An exposed protein edge is an awkward surface to bind: its backbone and charged side chains trade water for a partner only if they get hydrogen bonds in return, while the hydrophobic groups beside them need covering. Here that surface belongs to a bacterial BrnT family toxin, and the binder is a nanobody. All structures and binding effects below are computed, not measured.

Target sequence: MQVEFDPAKDVRNIARHGVSWHSAAQFDWSSALEREDDRYDYGHRRFVALGLIAERVHVLVFTPGSHDGAVRVISLRRAEPHEARFYLGQI

Starting nanobody: QVQLVESGGGLVQAGGSLRLSCAASGITDSINSMGWYRQAPGKERELVAGISRSGLSTYYADSVKGRFTISRDNAKNTVYLQMNSLKPEDTAVYYCAASRLGWKHPDYWGQGTQVTVSS

Here is the predicted structure of the unmutated complex.
């Protein structure tokens, strides 16, 4: 899985959430819970995933990347406690 | 409840191709990921390929990488396994699996479909 993102947005994400989007390359898709986010017309398909990076639950928002086998990161953060409890109760 | 029905198995010569299909029915809103496992006689069931809900993340066992392609059609709640360049060692019963999580955590299984590759 290749991970694409805007470096300027990654800097803002680090400042806001303390998580670099480079970490999305370590996201465990094999155990992830995914949902399509269709609440708005984003002009593209948008997805939300709960899953693990380095044993910690994260929330990854992403869209299809520029080519097969790539995703484009929209947001990445650590899960809030209630989100982590929900995910861990599933696995 | 989720039911999974596989089709497309059969006998094929080495080097040939088969396409497996698995249609999901029932309470399919809970399905997140889908995948294919296989079990040869005397061996443990092994994960062959997995695909996320979005279809953007996939997994392949090293033994099939480059030869097999998993895909899904969420409108039909169906997952496919395109198997090319088949080898006798691919002979197994192939099982469709569905998960409320990632493909590593199967919750539902199909009945299995036999794939036999003759030399």
């Amino acid at each position: 899985m290749q991970v694409e993102f805007d470096p300027a947005k990654d800097v803002r994400n680090i400042a806001r959430h303390g998580v670099s989007w480079h970490s999305a390359a370590q996201f465990d898709w094999s155990s992830a819970l995914e949902r399509e986010d269709d609440r708005y017309d984003y002009g593209h398909r948008r997805f939300v995933a709960l899953g693990l990076i380095a044993e910690r639950v994260h929330v990854l928002v992403f869209t299809p990347g520029s080519h097969d086998g790539a995703v484009r990161v929209i947001s990445l953060r650590r899960a809030e406690p209630h989100e982590a409890r929900f995910y861990l109760g599933q696995i | 409840q989720v039911q999974l029905v596989e089709s497309g198995g059969g006998l094929v010569q080495a080097g040939g191709s088969l396409r497996l299909s698995c249609a999901a029915s029932g309470i399919t809103d809970s399905i997140n990921s889908m995948g294919w496992y296989r079990q040869a006689p005397g061996k443990e069931r092994e994960l062959v390929a997995g695909i996320s809900r979005s279809g953007l993340s996939t997994y392949y066992a090293d033994s099939v990488k480059g030869r097999f392609t998993i895909s899904r059609d969420n409108a039909k709640n169906t997952v496919y396994l395109q198997m090319n360049s088949l080898k006798p060692e691919d002979t197994a019963v192939y099982y469709c699996a569905a998960s409320r999580l990632g493909w590593k955590h199967p919750d539902y299984w199909g009945q299995g479909t036999q794939v036999t590759v003759s030399s």

Numbering runs sequentially along each chain, not by an antibody scheme. Initially, the binder's N32 in CDR1 hydrogen-bonds to the backbone of target A32 and E34. In CDR2, S54 bonds to target E34, and L56 lies against target F47, F62, P64 and V71. In CDR3, residues 102 to 104 pair with the backbone of target A32 and S30.

The first variant changes S to R at position 52, S to L at 54 and R to H at 100. All told, it is predicted to bind more weakly. No reliable pose emerges, so explanations are tentative. Binder S52 and R100 only graze the target, but leucine cannot supply the hydroxyl that S54 offers target E34.

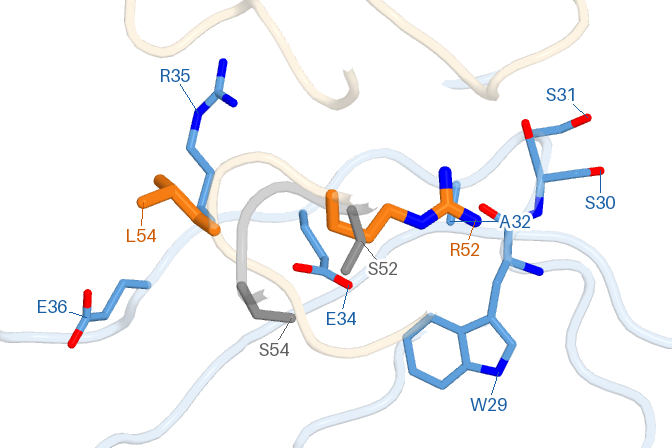
S to L at 54 and S to R at 52, laid onto the earlier pose near target E34 and R35, with old side chains gray, new ones orange and target residues blue. The close-ups each come from a single predicted structure, whose polar contacts are dashed; the discussion ignores those that don't recur across predictions.

Next come N to K at position 32, S to F at 57 and W to F at 103, which sharply weaken predicted affinity. The pose is uncertain. Lysine may overshoot the backbone that binder N32 reaches, while both phenylalanines alter side chains resting on target W29.

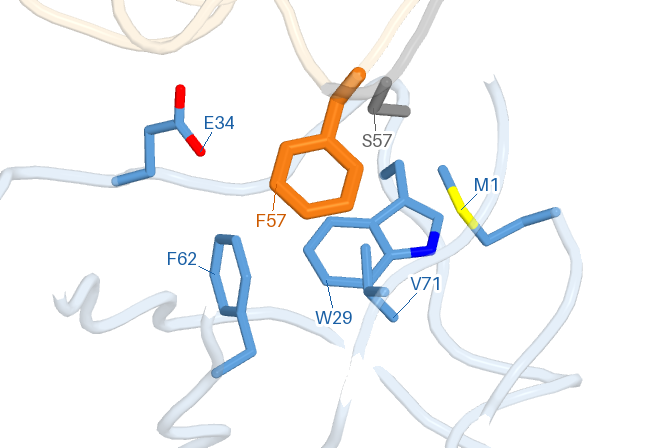
S to F at 57, near target M1, W29 and E34.

Carrying N to K at position 32 and L to R at 56, the binder is greatly impaired in predicted binding relative to the starting design. Again no pose is dependable. Arginine would bring charge into the hydrophobic patch around target F62 and V71, a plausible cost, though lysine may also contribute.

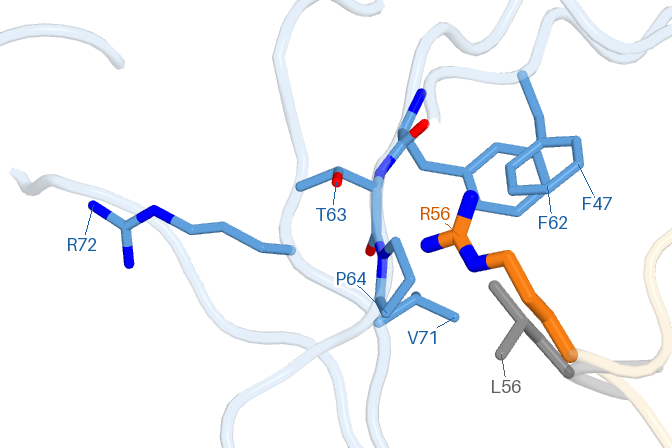
L to R at 56, laid onto the earlier pose near target F47, F62, P64 and V71.

The binder is next altered by R to H at position 53, S to D at 54 and K to R at 104. Its modelled grip loosens greatly, leaving no trustworthy pose. Aspartate would face the like charge of target E34. Arginine could in principle keep binder K104's salt bridge to target D28.

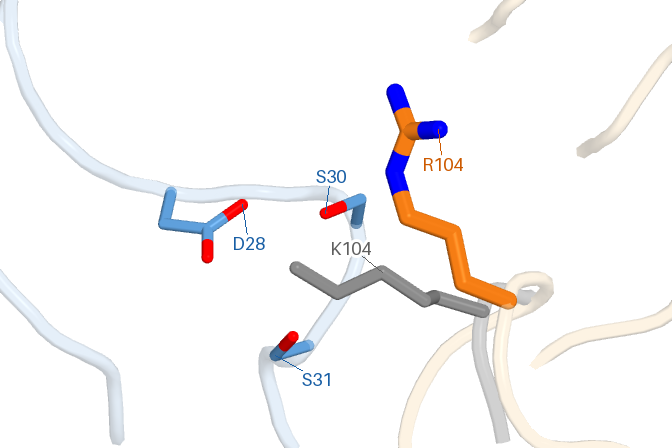
K to R at 104, laid onto the earlier pose beside target D28, S30 and S31.

Introduced together, S to V at position 57 and G to A at 102 compromise computed affinity. The placement is unresolved. Binder G102 pairs backbone to backbone with target A32, where even a methyl group might intrude; valine also changes the surface meeting target W29.

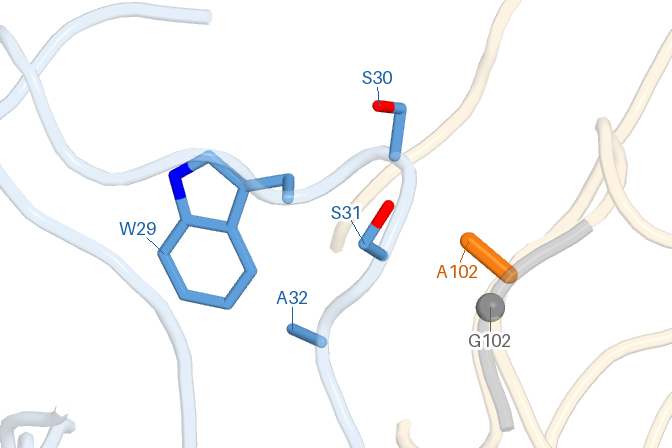
G to A at 102, beside target residues W29 to A32.

With N to S at position 32 and R to Y at 53, the next variant is predicted to bind more strongly. Serine keeps the bond to target E34's backbone but gives up that to A32. Tyrosine removes a positive charge near target R35 and spreads across E34, R35, E36 and F47, although binder L56 leaves F47. Less repulsion and broader packing probably help. Both substitutions carry forward as the best design so far.

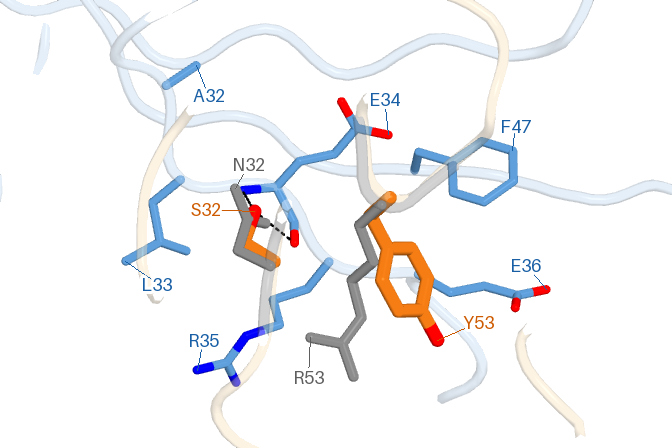
R to Y at 53 and N to S at 32, along target A32 to E36 and F47.

Changing S to K at position 32, Y to V at 53 and W to T at 103 severely weakens predicted affinity. No convincing pose remains. The binder loses the rings covering target R35 and W29, and lysine may again be too long for position 32.

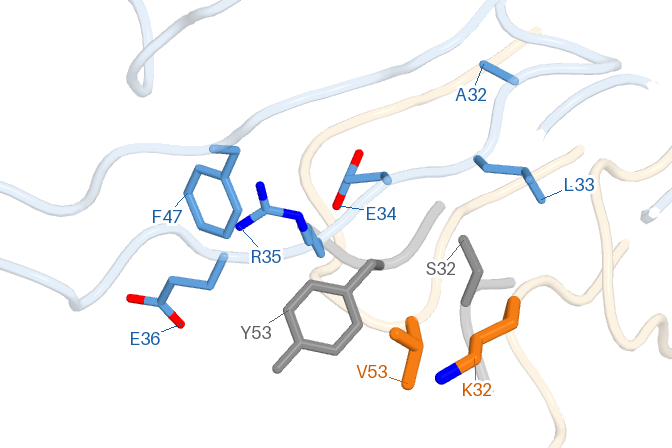
Y to V at 53 and S to K at 32, near target E34, R35 and F47.

Carrying S to I at position 32 and S to Q at 54, the binder is expected to bind far less well than the best design so far. The pose is unsettled, but both serines hydrogen-bond to target E34. Isoleucine has no polar side-chain group, and glutamine's may sit too far out.

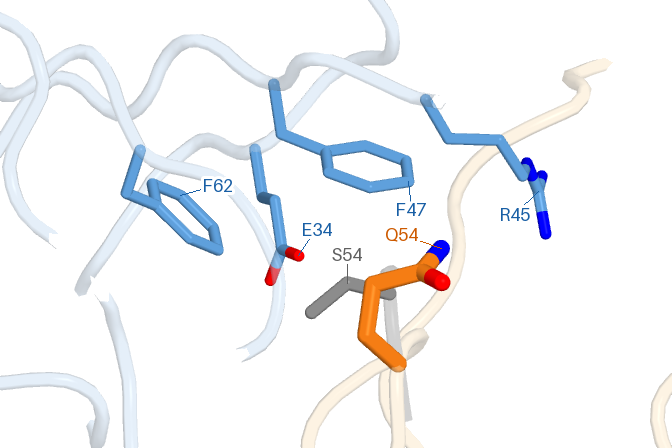
S to Q at 54, near target E34, R45 and F47.

Now the binder takes S to G at position 30 in CDR1, S to W at 54 and L to V at 56. Its predicted grip is much loosened. Tryptophan touches target F47 but loses the bonds to E34, valine trades target P64 for W29, and binder Y53 slips off R35, E36 and F47. These losses probably outweigh position 30's faint contact with target R35.

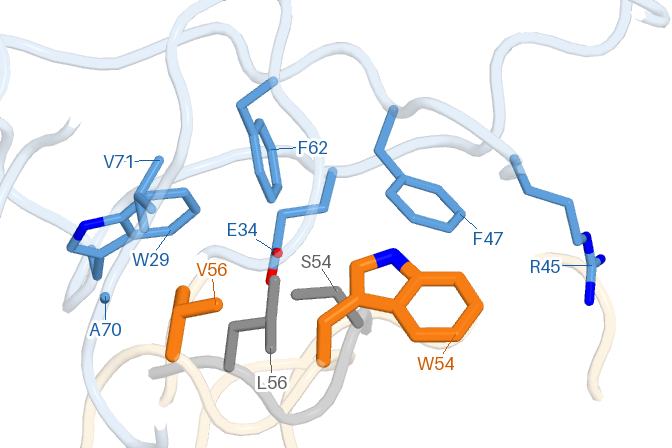
L to V at 56 and S to W at 54, near target W29, E34, F47 and F62.

Together, Y to I at position 53, L to T at 101 and D to A at 107 improve computed affinity. The contacts explain this poorly. Isoleucine touches only target E34, threonine keeps L33, Q90 and I91 but loses Y87, and position 107 has no lasting contact before or after. Binder S32 does gain packing on target L33 and a hydrogen bond to R35. All three substitutions are kept.

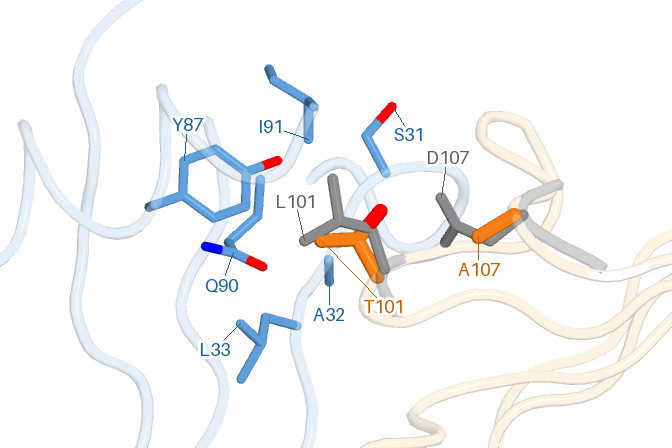
L to T at 101 and D to A at 107, with target L33, Y87, Q90 and I91.

The following variant has S to G at position 32, L to F at 56 and G to M at 102. Overall, it is predicted to bind far more weakly. Glycine drops the bonds to target E34 and R35, and methionine loses the backbone pairing with target A32. Phenylalanine moves from target F62 and P64 toward M1 and W29 as the pose shifts. New packing apparently cannot repay these losses.

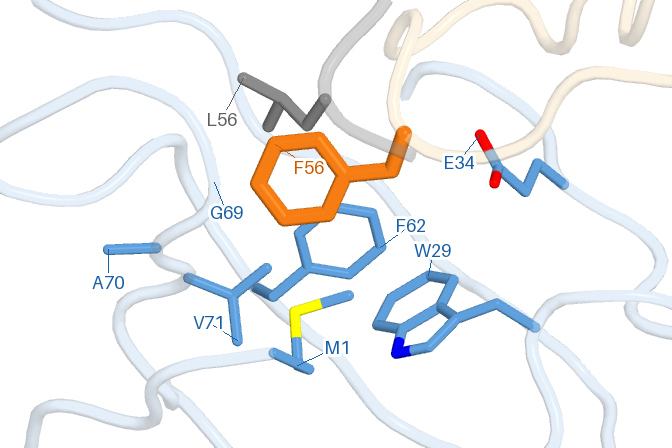
L to F at 56, among target M1, W29, F62 and V71.

Substituting S to G at position 52 and I to Y at 53 improves predicted affinity. Tyrosine again covers target E34, R35, E36 and F47, now with a backbone hydrogen bond to E34. Glycine hardly touches the target but may let CDR2 settle: binder S54 reaches F62, and S57 bonds to E34. Binder T101 also gains target Y87, while S32 and R100 lose their bonds to R35 and Q90, respectively. This becomes the best design so far.

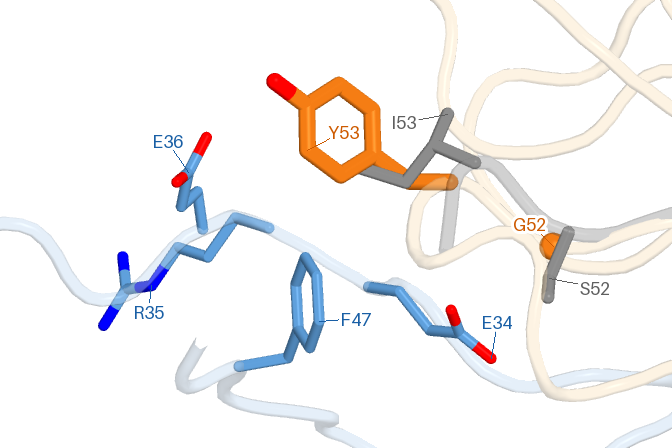
I to Y at 53 and S to G at 52, beside target E34, R35, E36 and F47.

Carrying L to V at position 56 and G to N at 102, the binder is markedly impaired in modelled binding. The shorter valine touches target M1 but misses F47. Asparagine bonds to the backbone of target W29 and S30 instead of A32, and CDR3 seems displaced: binder W103 leaves W29, and T101 leaves Y87 and I91.

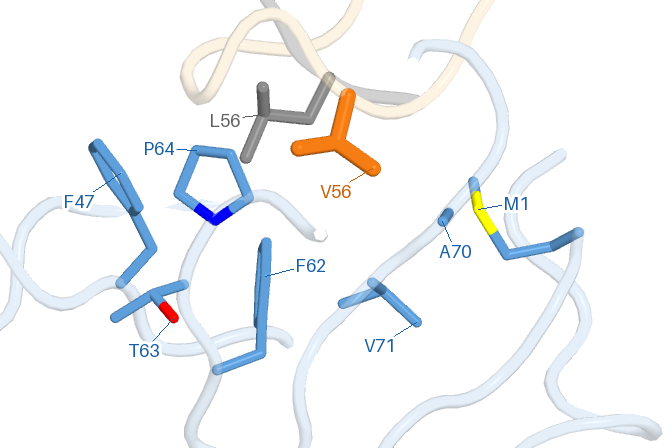
L to V at 56, near target F47, F62, P64 and V71.

The binder is then altered by S to V at position 54 and G to Y at 102. Its predicted hold slackens greatly. Valine retains only target F62, without the bonds to E34, and tyrosine rests on target L33 without pairing to A32. The pose moves, plausibly because both anchors go at once.

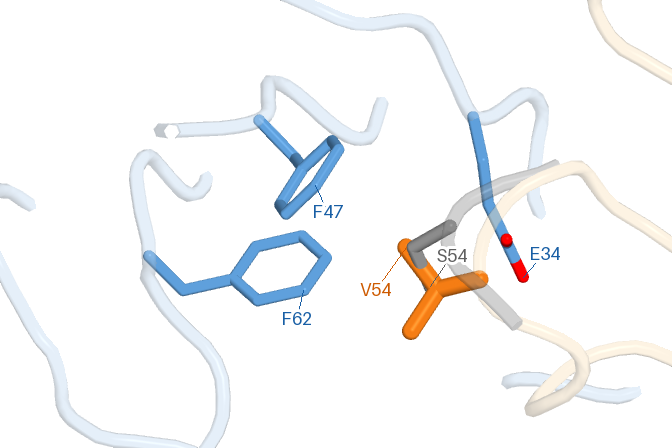
S to V at 54, near target E34, F47 and F62.

Introducing Y to I at position 53 and R to E at 100 badly compromises computed affinity. Isoleucine loses target E36 and the backbone bond to E34, and glutamate makes no persistent contact. The pose shifts, bringing binder D29 near the like-charged target D38. Since isoleucine appeared in an earlier improvement, the added negative charge or the neighboring G52 may matter.

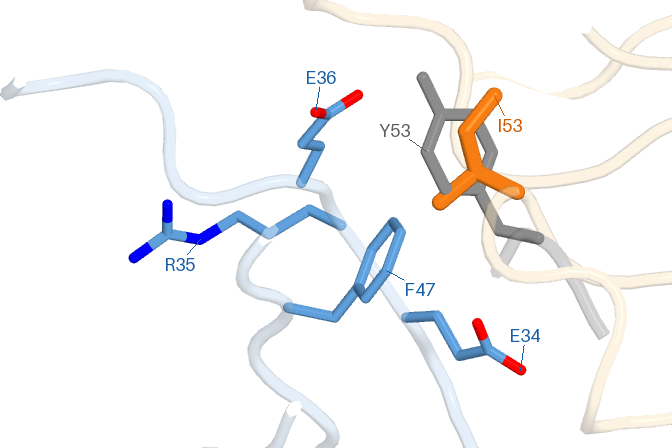
Y to I at 53, beside target E34, R35, E36 and F47.

Another variant combines S to T at position 32, S to Y at 57 and R to K at 100. Taken as a whole, it is predicted to bind much more weakly. The contacts do not account for this: threonine and tyrosine keep their bonds to target E34, threonine adds one to R35, and lysine stays peripheral. Only binder T101's contact with target Y87 disappears.

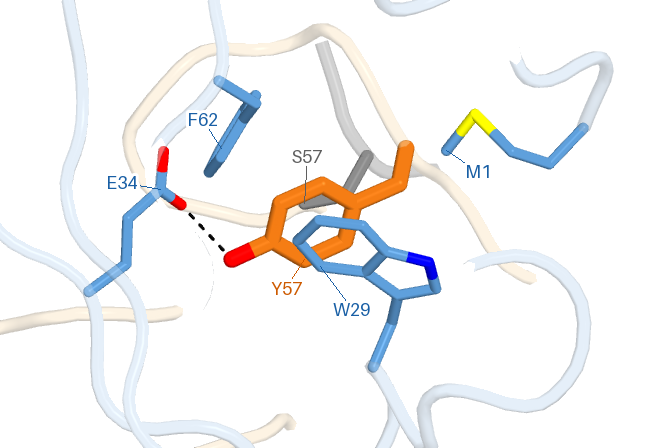
S to Y at 57, near target M1, W29 and E34.

Changing R to V at position 100 and T to H at 101 weakens expected affinity. Valine settles against target Q90, while histidine bonds to the backbone of target S31 but abandons Y87 and Q90. Binder H105 also loses target I91, and L56 loses V71, suggesting a poorer overall fit.

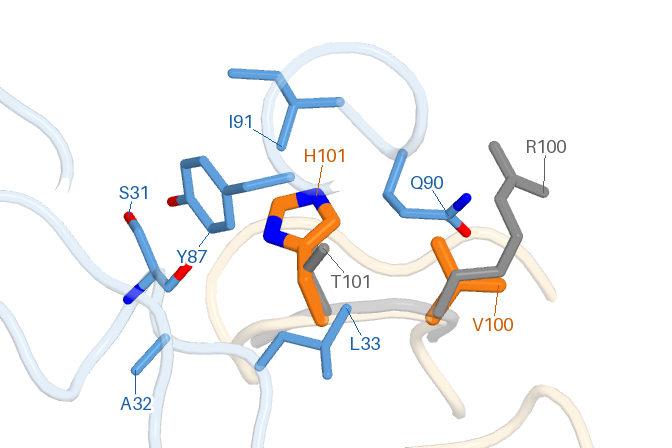
T to H at 101 and R to V at 100, near target S31, Y87, Q90 and I91.

Carrying S to Q at position 54 and T to A at 101, the binder falls below the best design so far in predicted binding. Glutamine bonds to target R45 instead of E34, and alanine reaches only target L33. A new bond from binder R100 to target Q90 apparently does not compensate.

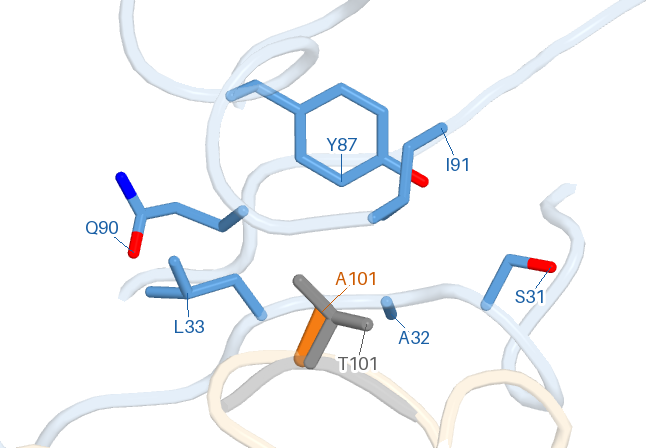
T to A at 101, near target L33, Y87, Q90 and I91.

The best design overall carries N to S at position 32, S to G at 52, R to Y at 53, L to T at 101 and D to A at 107. It is predicted to bind far better than the start, with a confidently modelled interface.

Final sequence: QVQLVESGGGLVQAGGSLRLSCAASGITDSISSMGWYRQAPGKERELVAGIGYSGLSTYYADSVKGRFTISRDNAKNTVYLQMNSLKPEDTAVYYCAASRTGWKHPAYWGQGTQVTVSS

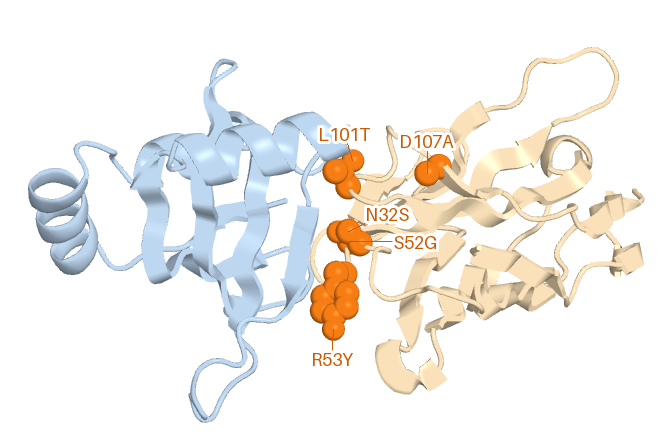
The whole final complex, with the target pale blue, the binder pale orange and side chains that differ from the start as orange spheres.

Because substitutions always come in groups, the preferences of individual positions are inferences. The predictions favor small polar residues around target E34, particularly serine at binder positions 32, 54 and 57. They favor tyrosine at 53, alongside glycine at 52, to cover target E34 to E36 and F47, and leucine at 56 for the hydrophobic patch of F47, F62, P64 and V71.

In CDR3, they favor threonine at 101 against target L33, Y87, Q90 and I91, and glycine at 102 for backbone pairing with target A32. Binder W103 covers target W29 and joins K104 in pairing with S30, while H105 meets S31 and I91. The predictions disfavor any side chain at 102, larger or nonpolar replacements at 54, lysine at 32, and charge or a different size at 56, even when the substitution brings new contacts.